# Editing a minibinder against holo-[acyl-carrier-protein] synthase

The target is holo-[acyl-carrier-protein] synthase from Veillonellaceae.

Target sequence: MRCGIDIVQISRIEDMSMNHEKSLSRFFTEREIMYCRQRVRGQYASLAGIFAAKEAFFKALGTGFRKGKWTEVEIDHTDMGAPFFVFYGYYNQTAMALSGYMPALSISHDGDYAVAQVVWEIS

Starting binder: DALERLFERLMEAALRFLYRDRGITSADLREMPSDAAFDAFLQYVFLEGDRAGFPPVPPIDFDSPEVRRLFDRFMADPEFLEAYER

The predicted pose of the binder on its target:
Amino acid sequence: MRCGIDIVQISRIEDMSMNHEKSLSRFFTEREIMYCRQRVRGQYASLAGIFAAKEAFFKALGTGFRKGKWTEVEIDHTDMGAPFFVFYGYYNQTAMALSGYMPALSISHDGDYAVAQVVWEIS
Amino acid sequence: DALERLFERLMEAALRFLYRDRGITSADLREMPSDAAFDAFLQYVFLEGDRAGFPPVPPIDFDSPEVRRLFDRFMADPEFLEAYER
Repeated sequence: MRCGIDIVQISRIEDMSMNHEKSLSRFFTEREIMYCRQRVRGQYASLAGIFAAKEAFFKALGTGFRKGKWTEVEIDHTDMGAPFFVFYGYYNQTAMALSGYMPALSISHDGDYAVAQVVWEIS
Repeated sequence: DALERLFERLMEAALRFLYRDRGITSADLREMPSDAAFDAFLQYVFLEGDRAGFPPVPPIDFDSPEVRRLFDRFMADPEFLEAYER
């Protein structure tokens, strides 16, 4: 079992979105951005939660972000709104090499902070 | 010039964060692909940097070739990378 946790300040995500919008695509997929923008209230909390999820994944991976792209780690949601990972490229290969199980993910936010936790059974 | 001096100060702050808070060495940074190193730098700038550590300056266009050229130049300088590792 591995785990990772990360906390992200929502107001910093908001500042980035408003002042450096072109840079959002370095860290978020188009699907993630579209999902968050459809949530009229809490769009920045949702973005912060997604970023925290990627950071928590990199911590559970054990190497941190060293190569590949942030957009290779994507957070999608079930019809009921539960978050889950979709991997691409280098991080798909890395994740599959480490485990036959997908990492479990939970995201929450309160006030100016979003938190994400990853729990990952390694096989 | 003024942009280069500002960028150097920003690079210094980012390196200090990576070394002290993330446990990355200068050798690790030199092994990272350039694009990944730049994304790590931007993560610091947008999400991790101390707000008191950034002077109020005109916005930097981080998508410009000039900024990327400056970043790549500093990353290619081992003495610069090592200067803040302690």

All structures and changes in binding described here are computed, not measured.

## A36T

What happens when binder Ala36, in helix 3, becomes threonine?

Prediction: Computed binding goes up, and this candidate becomes the baseline. Like alanine, threonine rests against target Phe65 and Lys67, but its hydroxyl adds a hydrogen bond to the backbone of target Gly68. That bond plausibly anchors the helix to this target loop, although contacts also shift elsewhere.

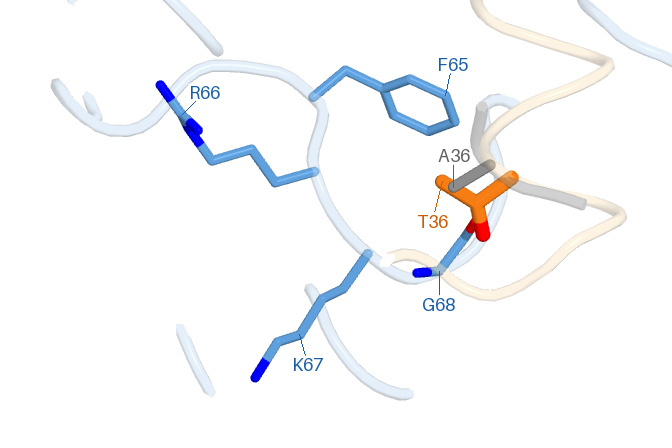
A36T beside target Phe65, Arg66, Lys67 and Gly68, with the old side chain gray, the new one orange and target residues blue. Each close-up shows one of several predicted models, with close polar atoms joined by dashes; a bond that most other predictions lack is treated as absent in the text.

## L47M

How does methionine compare with leucine at binder position 47, also in helix 3?

Prediction: It raises computed binding, and L47M joins the baseline. Leucine contacts target Arg12, Ile13 and Phe51; methionine keeps those partners and also reaches Val8. Its longer, flexible chain may fit this largely hydrophobic patch better.

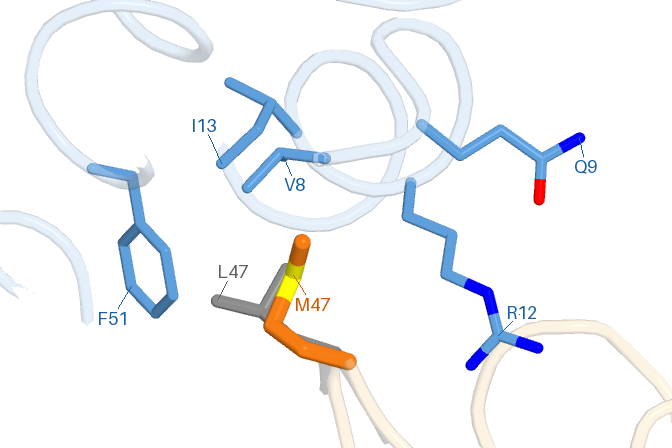
L47M among target Val8, Gln9, Arg12, Ile13 and Phe51.

## T36M

What about methionine in place of binder Thr36?

Prediction: Computed binding goes down sharply, so threonine stays. Methionine still lies along the target loop from Phe65 to Gly68 but loses the hydrogen bond to the Gly68 backbone. The missing bond and the added bulk could both contribute.

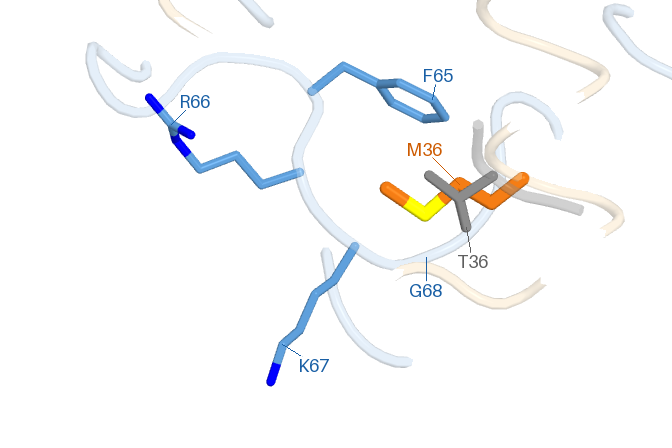
T36M beside target Phe65, Arg66, Lys67 and Gly68.

## G49A

What does changing the binder's loop residue Gly49 to alanine do?

Prediction: Computed binding holds about steady, and the baseline keeps glycine. A backbone hydrogen bond to target Arg12 disappears, while binder Asp50 gains a salt bridge to that arginine. One may offset the other.

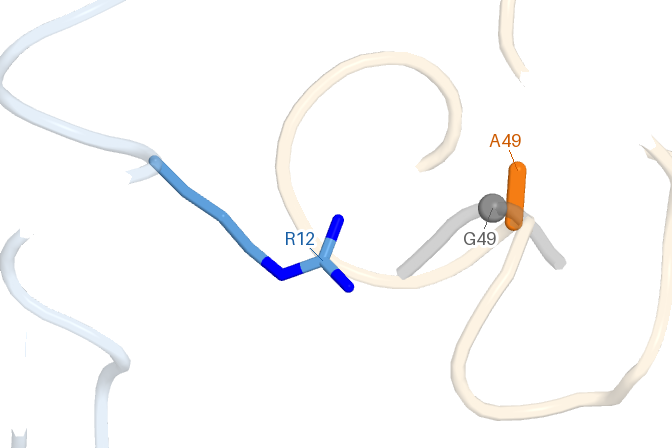
G49A near target Arg12.

## P56G

How does the binder respond when Pro56, in the same loop, becomes glycine?

Prediction: There is little change in computed binding, and this candidate is set aside. Glycine allows more backbone freedom than proline, but neither makes a lasting contact with the target here.

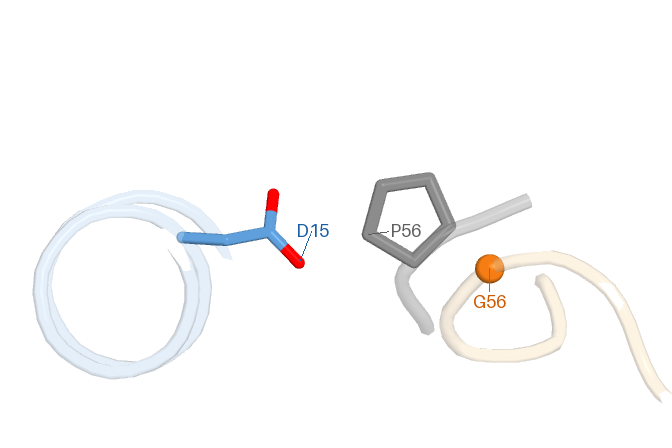
P56G with target Asp15.

## M32Y

What if tyrosine replaces binder Met32, in the loop before helix 3?

Prediction: Computed binding goes down, and methionine is retained. Both side chains lean on target Arg66, and tyrosine adds a hydrogen bond to the backbone of target Phe65. These contacts do not explain the decline.

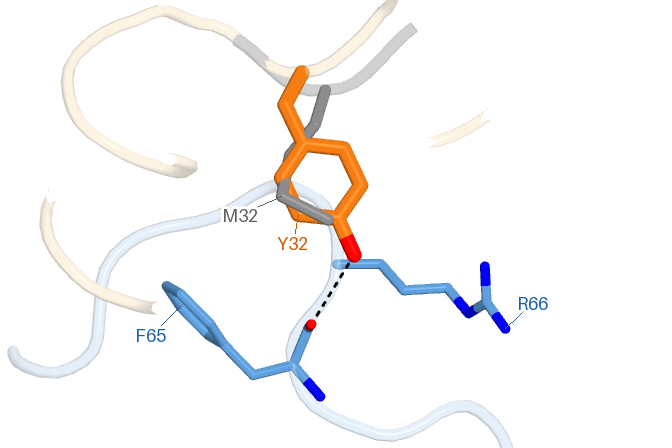
M32Y beside target Phe65 and Arg66.

## L42F

How does phenylalanine fare in place of binder Leu42, in helix 3?

Prediction: The edit sends computed binding far down and is dropped. Leucine sits against target Arg26 and Phe27, whereas the ring meets Met16, His20, Ser23 and Phe27. Meanwhile, binder Phe46 loses target Ser23, and binder Phe62 loses target His20. The larger side chain seems to compete for a surface its neighbours already cover.

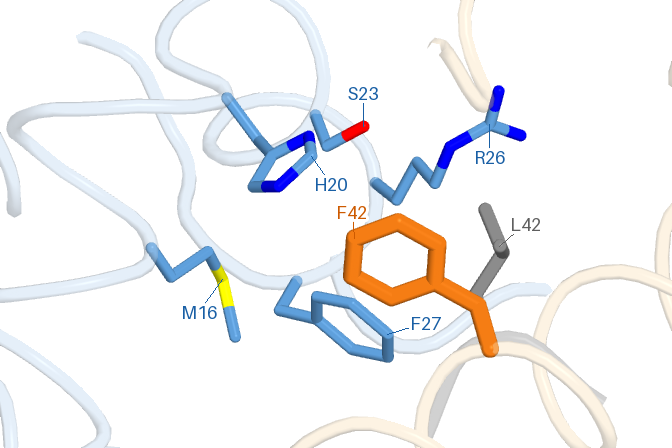
L42F among target Met16, His20, Ser23, Arg26 and Phe27.

## Q43G + G49E + P58Q

What comes of combining Q43G in the binder's helix 3 with G49E and P58Q in the following loop?

Prediction: Computed binding goes down steeply, and none of these edits is kept. Binder Gln43 contacts target Phe27, Phe51 and Trp70 and hydrogen-bonds to Glu55; glycine only grazes the phenylalanines. Binder Glu49 preserves the backbone bond to target Arg12, and binder Gln58 trades proline's faint contact with target His20 for a hydrogen bond to Asn19. Glycine may leave a gap or destabilize the helix, but the edits' effects cannot be separated.

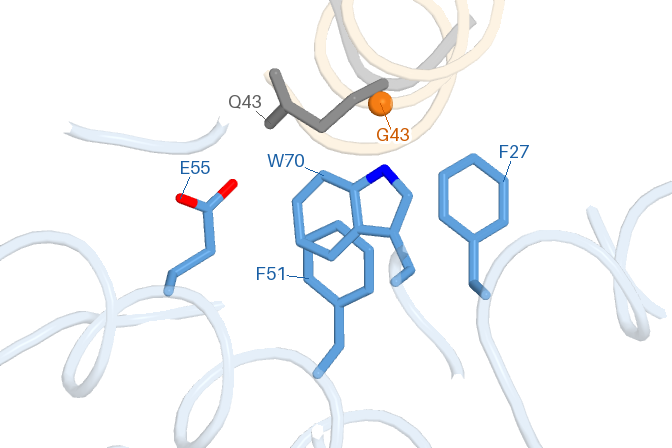
Q43G with target Phe27, Phe51, Glu55 and Trp70.

## P33W

What happens when the binder's loop residue Pro33 becomes tryptophan?

Prediction: A large drop in computed binding leaves proline in place. Proline just brushes target Arg66, while tryptophan spreads over Lys67, Gly68 and Tyr90. The broader contact does not account for the loss; perhaps proline's rigidity helps shape the binder loop.

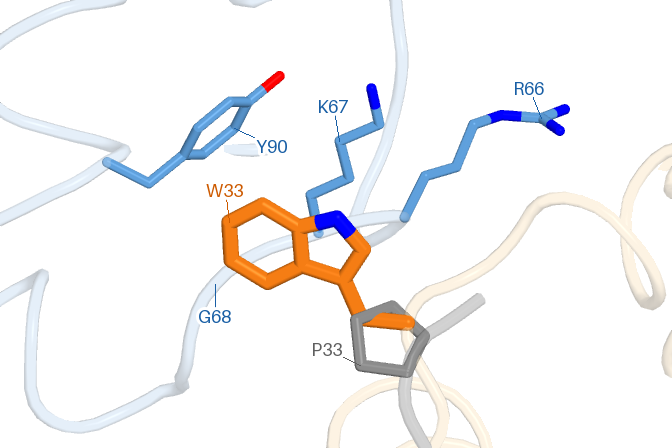
P33W beside target Arg66, Lys67, Gly68 and Tyr90.

## G53E + P56G + D63S

How do the binder loop edits G53E, P56G and D63S perform together?

Prediction: Computed binding goes up, and all three enter the baseline. Positions 53 and 56 have no stable target contact before or after, and Ser63 touches target Lys22 as aspartate does. Elsewhere, binder Asp35 gains a salt bridge with target Arg26, so the benefit may be indirect. P56G alone makes little difference, and no single edit can be credited.

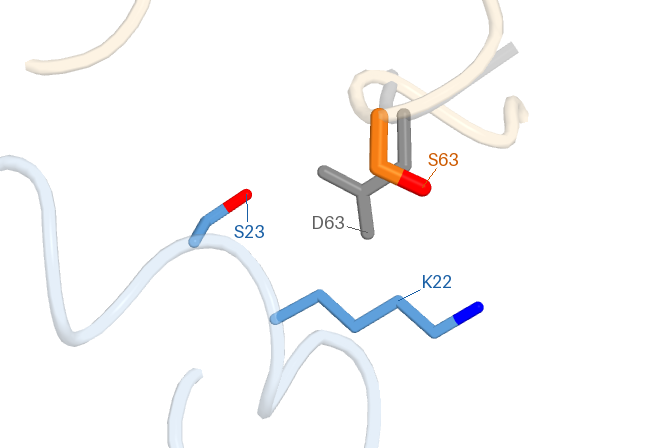
D63S near target Lys22 and Ser23.

## T36E

What does glutamate do in place of binder Thr36?

Prediction: Computed binding falls a long way, so Thr36 remains. Glutamate still hydrogen-bonds to the backbone of target Gly68 but loses contact with Phe65. Together with T36M, this suggests that the site needs a compact side chain and that the bond alone is not enough.

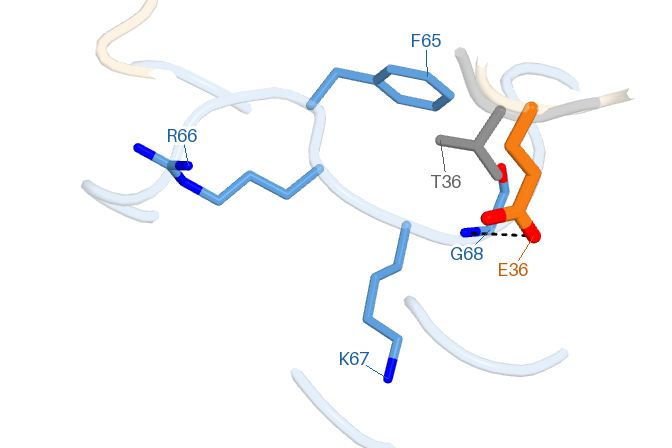
T36E beside target Phe65, Arg66, Lys67 and Gly68.

## Q43A

What if binder Gln43 is shortened to alanine?

Prediction: Computed binding is about the same, and the baseline stands. Alanine keeps contact with target Phe27 but gives up Phe51, Trp70 and the hydrogen bond to Glu55. Those interactions apparently bring little net benefit, so their loss is unlikely to explain the decline of the candidate containing Q43G by itself.

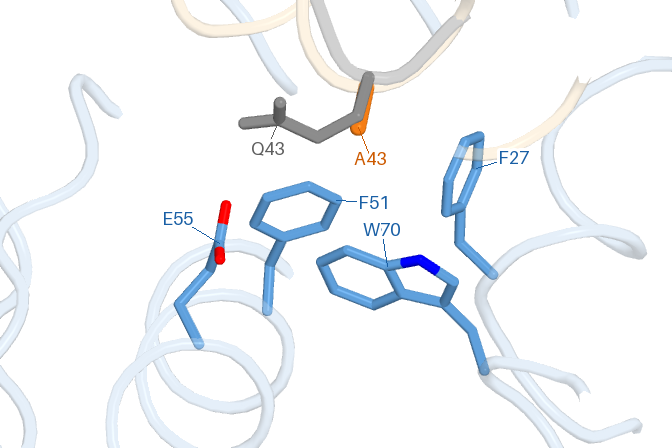
Q43A with target Phe27, Phe51, Glu55 and Trp70.

## D35I + L42Q + E48M

What follows from making D35I, L42Q and E48M together in the binder's helix 3?

Prediction: Computed binding goes down heavily, and the edits are discarded. This candidate cannot be placed reliably on the target, so its contacts are unknown. In the baseline, Asp35 pairs with target Arg26, Leu42 rests on target Phe27, and Glu48 lies near the like-charged target Glu55. Losing a salt bridge and a hydrophobic contact may outweigh any relief from repulsion, though no edit is isolated.

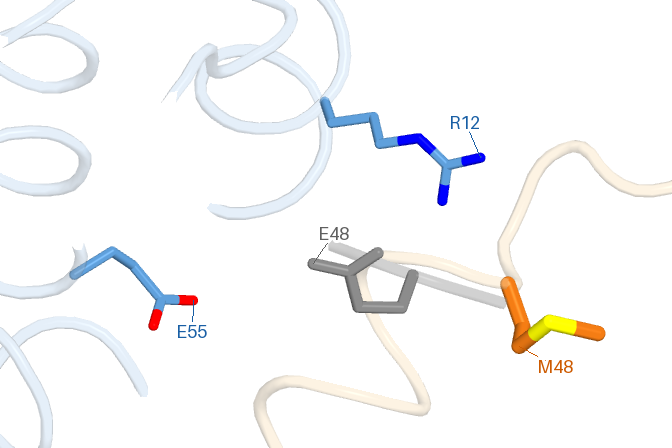
E48M laid onto the baseline's pose, with target Arg12 and Glu55.

## Q43M

How does methionine serve at binder position 43?

Prediction: Computed binding hardly moves, and glutamine stays. Methionine touches target Phe27 and Trp70 but lacks the Phe51 contact and the Glu55 hydrogen bond. As with alanine, a residue that suits a helix seems sufficient.

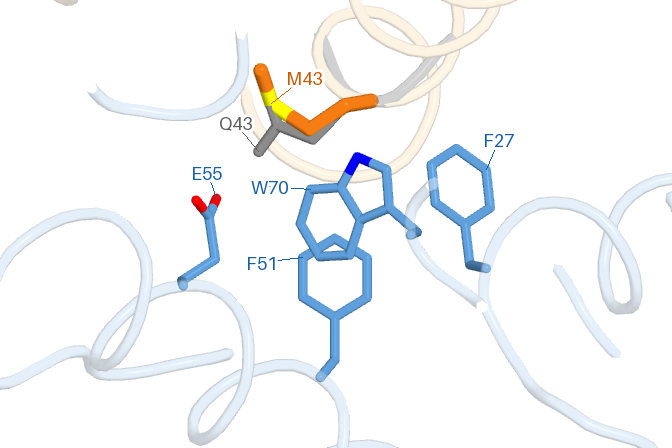
Q43M with target Phe27, Phe51, Glu55 and Trp70.

## R51A

What is the effect of swapping the binder's loop residue Arg51 for alanine?

Prediction: The edit leaves computed binding roughly level and is not adopted. Arginine lies against target Arg12, bringing two positive charges together, while alanine has no persistent target contact. Reduced repulsion may balance lost packing.

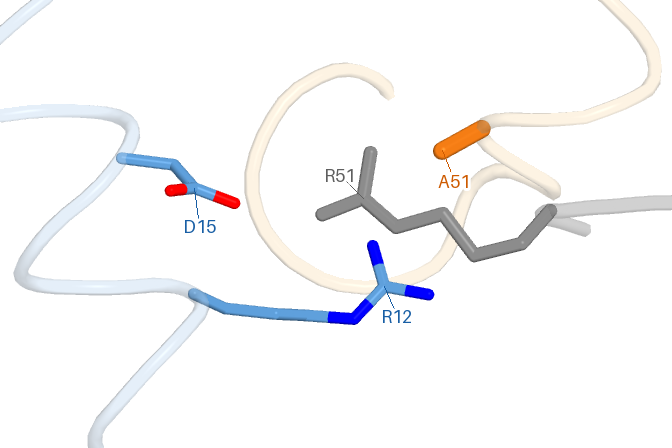
R51A near target Arg12 and Asp15.

## F46K

What happens with lysine in place of binder Phe46, in helix 3?

Prediction: Computed binding goes far down, so phenylalanine is kept. Its ring nestles among target Met16, His20, Ser23 and Phe27, while the lysine candidate has no dependable modelled position on the target. A flexible, charged chain is probably a poor substitute on this partly hydrophobic surface.

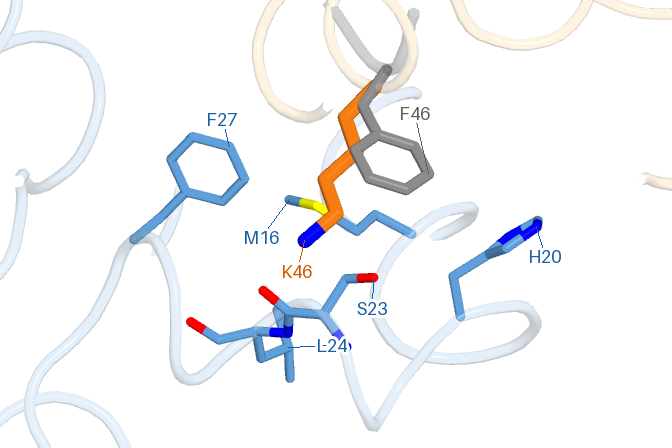
F46K laid onto the baseline's pose, with target Met16, His20, Ser23, Leu24 and Phe27.

## R22F

How does phenylalanine compare with binder Arg22, in helix 1?

Prediction: Computed binding goes down, and arginine stays. The salt bridge with target Glu55 gives way to contacts with Lys59 and Gly64. A backbone hydrogen bond to target Arg66 appears at position 22 as the one from binder Gly23 vanishes. The new packing apparently does not make up for the lost charge pair.

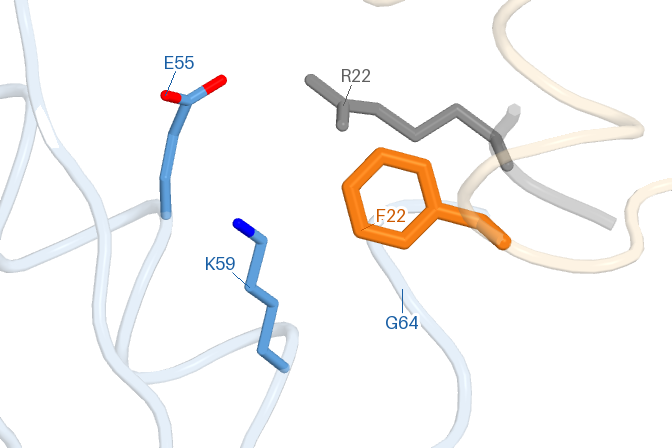
R22F near target Glu55, Lys59 and Gly64.

## A36T + L47M + G53E + P56G + D63S

The best design overall carries these five edits. Its computed binding is far above that of the start, and its interface is modelled with confidence.

Final binder: DALERLFERLMEAALRFLYRDRGITSADLREMPSDTAFDAFLQYVFMEGDRAEFPGVPPIDFSSPEVRRLFDRFMADPEFLEAYER

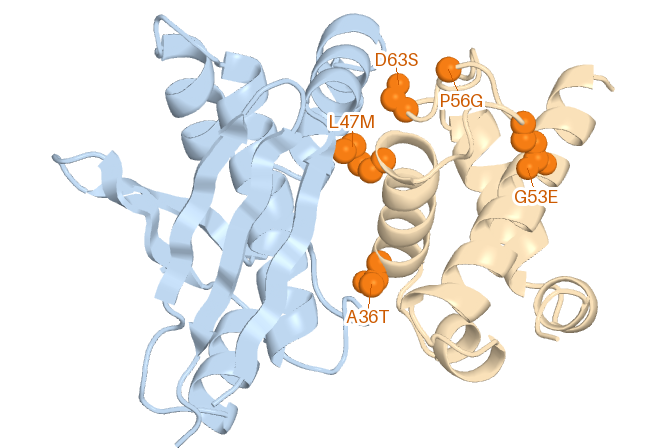
The final complex, with the target pale blue, the binder pale orange and side chains that differ from the start as orange spheres.

## What this target wants from a binder

The predictions favor an interface built around the binder's helix 3. At position 36 they prefer compact threonine, which both touches target Phe65 and hydrogen-bonds to the Gly68 backbone. Further along, they favor hydrophobic residues of particular shapes: Leu42 against target Phe27, aromatic Phe46 among target Met16, His20 and Phe27, and flexible Met47 reaching target Val8, Ile13 and Phe51.

Around that core, the preferred design pairs opposite charges: binder Arg22 with target Glu55, binder Asp35 and Asp39 with target Arg26, and binder Asp28 with target Arg66. Of these, only Arg22 is tested alone. Binder position 43 tolerates alanine or methionine, and positions 49 and 51 each accept alanine.

The predictions argue against long side chains at binder position 36, aromatic replacements at 22, 32, 33 and 42, and lysine at 46. Several of those edits touch more of the target yet lower computed binding, so fit appears to matter more than added contact.